Nanobody variants against a Clr5 domain-containing protein

The target is a Clr5 domain-containing protein from Hypoxylaceae, with this sequence: MEAIQPPETVPTSDTRMTSMIEYRIPSYLVNPENLIRVLRENFQDNYRVKVRNDNYSISTPRKLTKSELIMCH

The starting nanobody, numbered sequentially like the target, is: EVQLVESGGGLVQPGGSLRLSCTTSTSVSSLKSVGWYRQAPGKQRELVASITSDGRINYADSMKGRFTISRDNARNTVFLEMNNLTTEDTAVYYCNAAKRYKYGGYIDYWGQGTQVTVSS

Every structure and binding effect here is a computer prediction, not a measurement.

1. Can I order the nanobody with Y101R in CDR3 without worrying about losing binding? Result: No, binding is predicted to drop. The change swaps an aromatic ring for a flexible, positively charged side chain. Neither version settles into a reliable position on the target, so contacts cannot explain the drop. The starting design remains the reference, the best so far, on which the next variant is built.

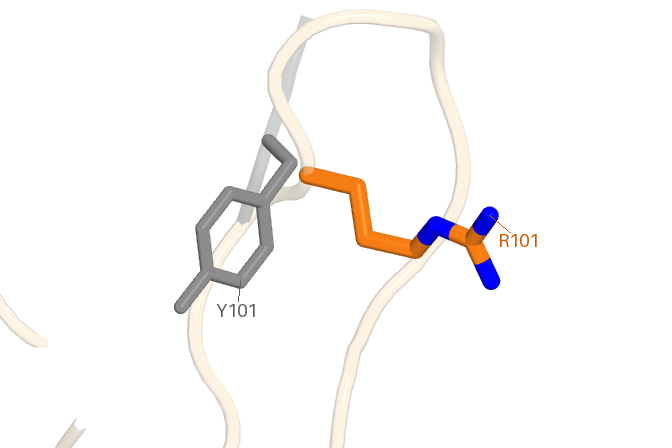
Y101R with the old binder overlaid on the new pose, the old side chain gray and the new one orange; target residues, blue in the close-ups, are too distant to appear here. Dashes in these pictures mark polar contacts in a single prediction; a bond that most other predictions lack is treated as absent in the text.

2. Does D108H, also in CDR3, favour binding or disfavour it? Result: The prediction disfavours it. Histidine replaces a small acidic group with a larger, mostly neutral ring. The placement of the nanobody is again uncertain before and after, so no particular interaction can be blamed. D108 stays.

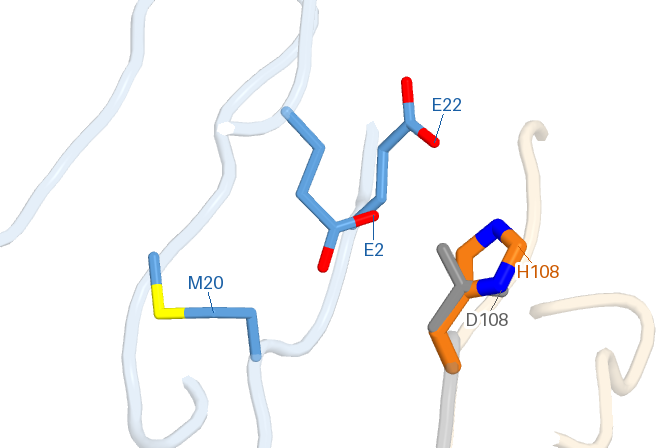
D108H with the old binder overlaid on the new pose, beside target E2, M20 and E22.

3. Does K102A in CDR3 leave binding intact? Result: Yes, and it is predicted to improve it. The nanobody now takes up a defined pose, with A102 just grazing I36 and R40 on a target helix. So little contact suggests that the benefit comes from removing lysine, whose long, positive side chain may be unwelcome near the target's R37 and R40. This variant becomes the reference.

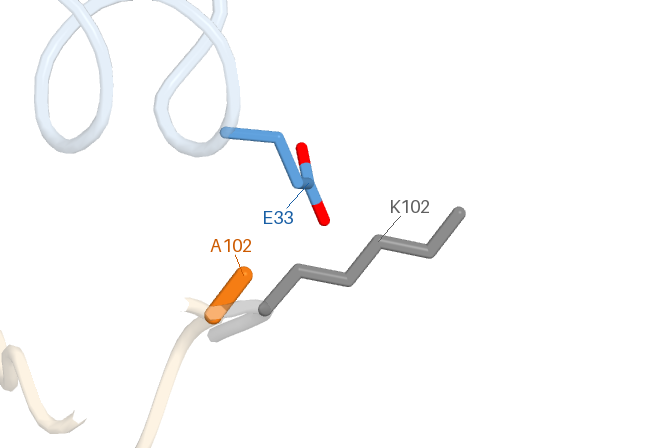
K102A, shown with target E33.

4. So if I introduce Y103D and D108N together, does binding go down? Result: Yes, it is expected to drop. In the reference, binder Y103 rests against target R37 and R40, and its backbone hydrogen-bonds to R40. Binder D108 lies against target K50 and pairs backbone to backbone with V49 and V51 on a target strand. The variant has no dependable pose. Losing the ring at 103 or the charge at 108 could each matter, and their effects cannot be separated. Neither change is kept.

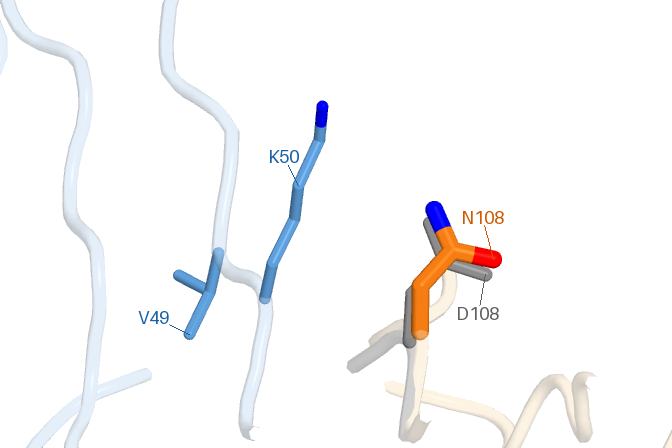
D108N overlaid on the reference pose, with target V49 and K50.

5. Can I order Y101D without worrying about losing binding? Result: No, the modelled binding weakens. Binder Y101 lies across P32, E33 and I36 of the target helix, and with aspartate there the pose becomes uncertain. Aspartate is too short and polar to cover proline and isoleucine as a ring does, and it would bring a negative charge near target E33. Since arginine also fared worse in the starting design, the missing ring is a likelier cause than the sign of the charge. Y101 stays.

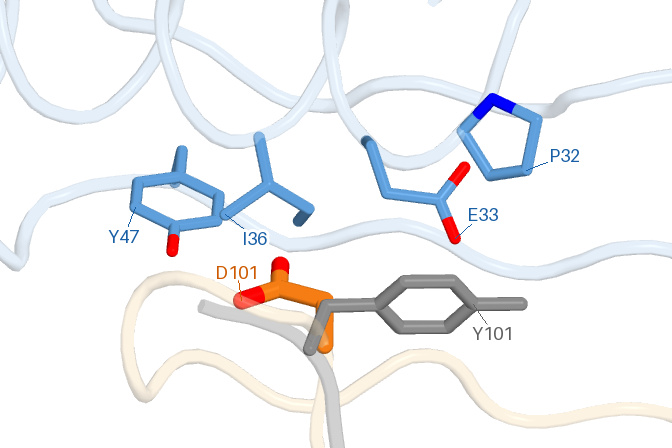
Y101D overlaid on the reference pose, with target P32, E33, I36 and Y47.

6. Does combining Y101R and Y109N favour binding or disfavour it? Result: The prediction strongly disfavours it. Two CDR3 rings go at once: Y101 from its patch on target P32, E33 and I36, and Y109 from its place against target V51. No convincing pose remains. Polar replacements probably serve these largely nonpolar surfaces poorly, though the share due to each change is unknown. The reference is unchanged.

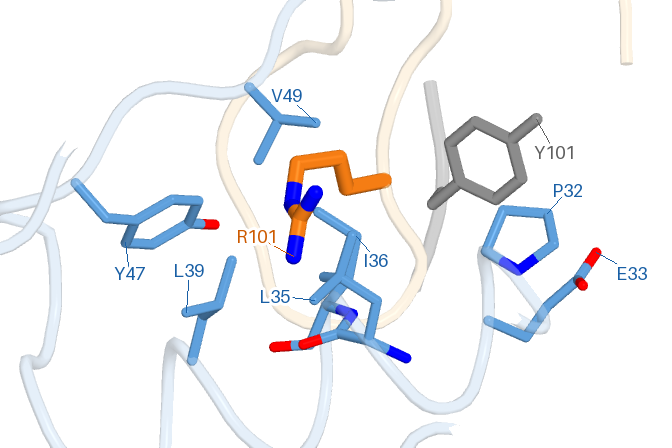
Y101R overlaid on the reference pose, with nearby target residues including P32, E33, I36 and Y47.

7. Does D108E leave binding intact? Result: Yes, and computed binding improves. Like aspartate, binder E108 makes backbone hydrogen bonds with target V49 and V51 and rests against K50. It also forms a salt bridge with target R48. Glutamate carries the same charge on a side chain one carbon longer, which apparently provides the reach needed for that arginine. The new reference carries K102A and D108E.

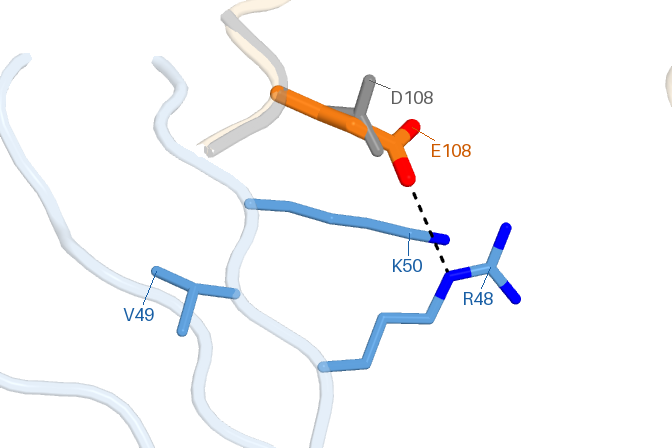
D108E, shown with target R48, V49 and K50.

8. So if I introduce Y109W, does binding go down? Result: Yes, a drop is predicted. Binder Y109 sits against target V51, whereas the tryptophan variant cannot be placed reliably. Aromatic character alone is evidently not enough. The larger double ring may fit poorly beside the strand, or the tyrosine hydroxyl may be missed, but the contacts do not settle this. Y109 stays.

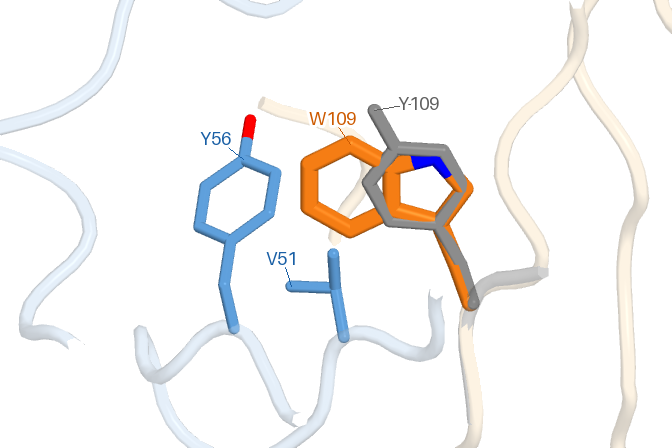
Y109W overlaid on the reference pose, with target V51 and Y56.

9. Can I order Y106D in CDR3 without worrying about losing binding? Result: Yes, binding is expected to improve. Binder Y106 only brushes target I36, and D106 makes similarly faint contact with I36, Y47 and V49. These contacts do not explain the gain. An added negative charge might suit a target surface rich in arginine and lysine, although D106 forms no salt bridge. Y106D joins K102A and D108E in the reference.

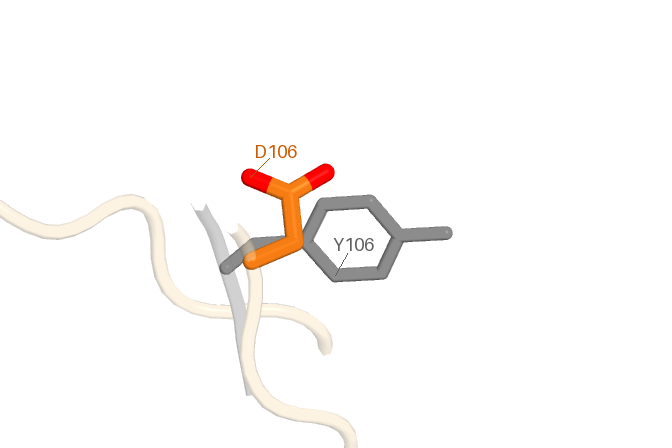
Y106D, with no target residue near enough to be drawn.

10. Does the pair Y103L and E108G favour binding or disfavour it? Result: It disfavours predicted binding by a wide margin. In the reference, binder Y103 leans on target R37 and hydrogen-bonds through its backbone to R40, while E108 engages R48 and the strand from V49 to V51. The variant loses any well-defined pose. Glycine cannot form the salt bridge, and its flexibility may loosen the backbone pairing, but this variant alone cannot clear leucine of blame. Both changes are set aside.

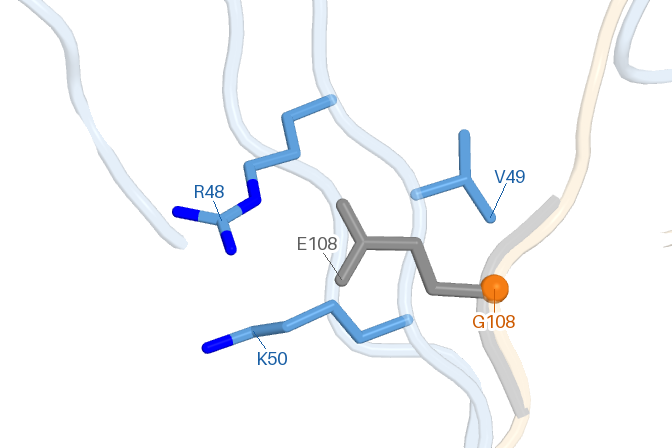
E108G overlaid on the reference pose, with target R48, V49 and K50.

11. Does G104P in CDR3 leave binding intact? Result: No, it is predicted to impair binding severely. Binder G104 lightly touches target R40, and proline adds only a glancing contact with Y47. Meanwhile the neighbouring binder residue, Y103, loses its packing against target R37. Glycine allows backbone angles that proline forbids, so the change probably distorts the loop where it meets the helix. G104 stays.

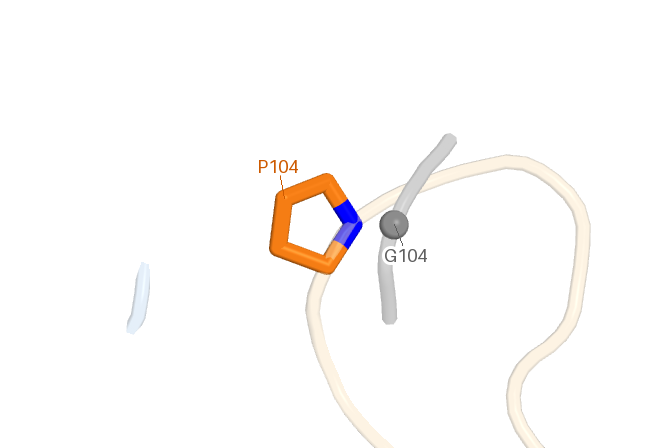
G104P, with no target residue near enough to be drawn.

12. So if I introduce E108D, does binding go down? Result: Yes, modelled binding falls sharply. Binder D108 keeps the backbone hydrogen bonds to target V49 and V51 and the contact with K50, but the salt bridge to R48 disappears. This reverses variant 7, now with Y106D present, and supports the same inference: the negative charge needs a side chain long enough to reach its partner. E108 stays.

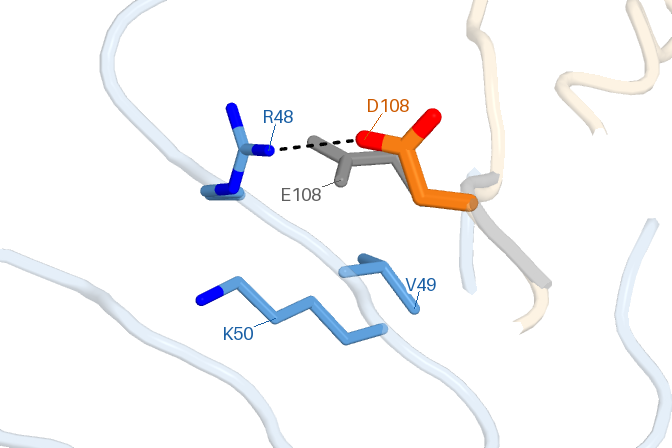
E108D, shown with target R48, V49 and K50.

13. Can I order G105E and E108D together without worrying about losing binding? Result: No, a large loss is predicted. Binder G105 only skims target I36, R40 and Y47, whereas E105 packs against I36 and Y47, hydrogen-bonds to Y47 and forms a salt bridge with R40. New hydrogen bonds also join binder E1 to target S27 and binder Y109 to target Y56.

However, binder D108 gives up the R48 salt bridge, the K50 contact and the backbone pairing, retaining only a faint touch on V51. Binder I107 comes away from target P32 and V49, and W110 loses its backbone bond to V51. The gains seem not to make up for a loosened strand pairing. E108D is already very costly alone, so the effect of G105E by itself is unknown. Neither is kept.

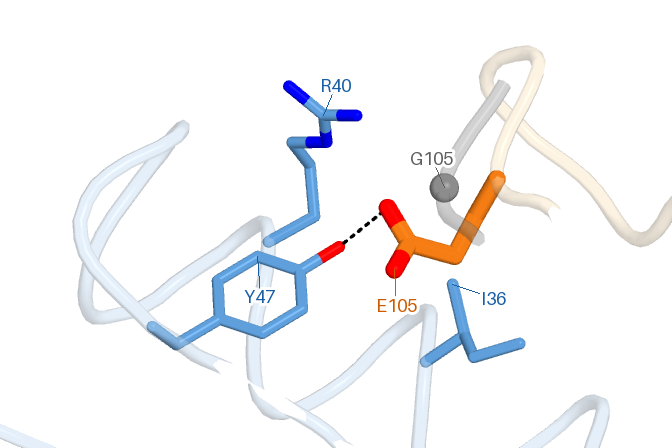
G105E, shown with target I36, R40 and Y47.

14. Does Y101P favour binding or disfavour it? Result: The calculation heavily disfavours it. Proline removes the broad ring that covers target P32, E33 and I36, and the nanobody no longer has a trustworthy pose. It also constrains the backbone, which may add to the harm. Arginine, aspartate and proline have all fared worse than tyrosine here, consistent with a need for that flat packing surface. Y101 stays.

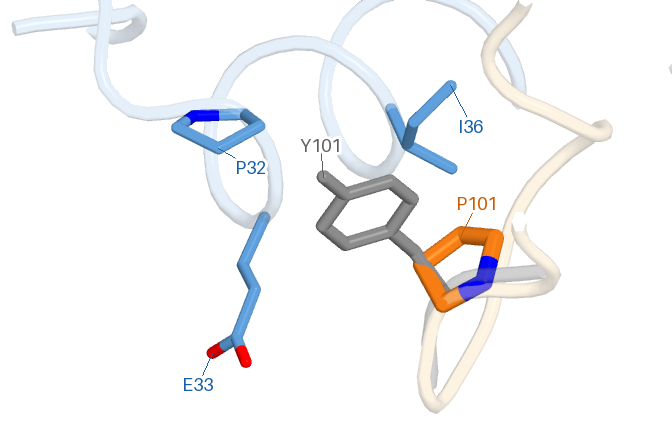
Y101P overlaid on the reference pose, with target P32, E33 and I36.

15. Do A98E and Y103L, both in CDR3, leave binding intact? Result: Yes, and together they are predicted to improve it. Binder position 98 makes no lasting contact with the target as either alanine or glutamate. L103 preserves the packing on target R37 and the backbone hydrogen bond to R40, and adds contact with I36, a natural partner for a branched nonpolar side chain. That could explain the gain, but E98 may act through overall charge or loop shape, so neither change earns sole credit. Leucine's acceptance here does point toward E108G as the main problem in variant 10. Both changes enter the reference.

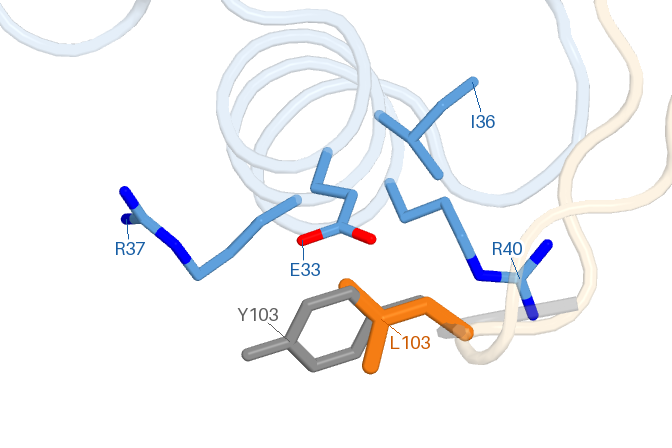
Y103L, shown with target E33, I36, R37 and R40.

16. So if I introduce L103H, does binding go down? Result: Yes, it is expected to drop. Binder H103 still rests on target R37 and keeps the backbone bond to R40, but it loses the packing against I36. Tyrosine also lacks that contact, which suggests that leucine's shape and nonpolar surface suit this spot better than either ring. L103 stays.

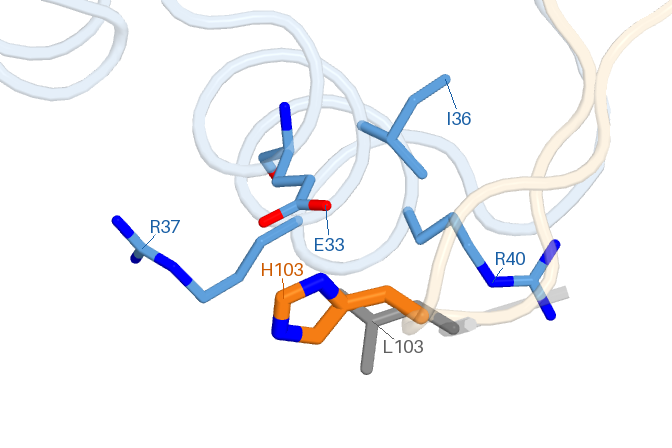
L103H, shown with target E33, I36, R37 and R40.

The best design overall is variant 15, carrying A98E, K102A, Y103L, Y106D and D108E. Its predicted binding is far better than that of the starting nanobody, although the modelled interface is only moderately certain. Its sequence is: EVQLVESGGGLVQPGGSLRLSCTTSTSVSSLKSVGWYRQAPGKQRELVASITSDGRINYADSMKGRFTISRDNARNTVFLEMNNLTTEDTAVYYCNAEKRYALGGDIEYWGQGTQVTVSS

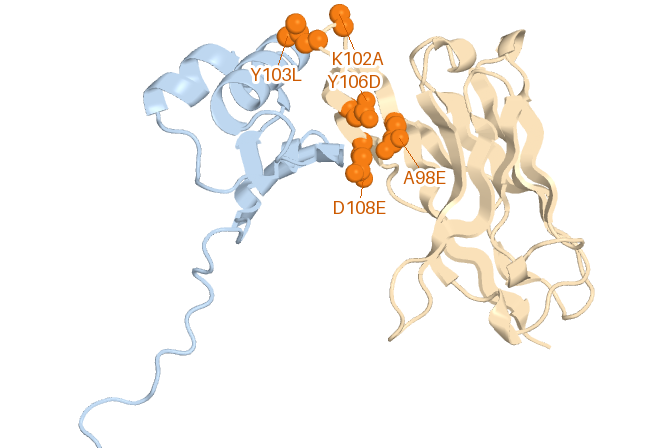
The whole final complex, with the target pale blue, the binder pale orange and the side chains that differ from the start as orange spheres.

The predictions favour a binder whose CDR3 engages a helix and a neighbouring strand of this target together. On the helix, they favour tyrosine at binder 101 to cover target P32, E33 and I36, and leucine at 103 to pack on I36 and R37 while its backbone bonds to R40. Nonpolar binder I107 links the two surfaces by touching target P32, I36 and V49, though no change tests it.

On the strand, they favour glutamate at binder 108, which reaches target R48, lies against K50 and pairs its backbone with V49 and V51. Tyrosine at 109 covers target V51. The binder's framework continues the contact, with W110 bonding backbone to backbone with V51 and packing on R52, and the G111 backbone bonding to R52.

At positions with little contact, the predictions prefer alanine to lysine at binder 102, glycine to proline at 104 and aspartate to tyrosine at 106. The value of E98 alone is unresolved. They argue against charged residues or proline at 101, histidine at 103, a shorter or uncharged side chain at 108 and tryptophan at 109, and against gaining contacts elsewhere at the expense of the strand pairing.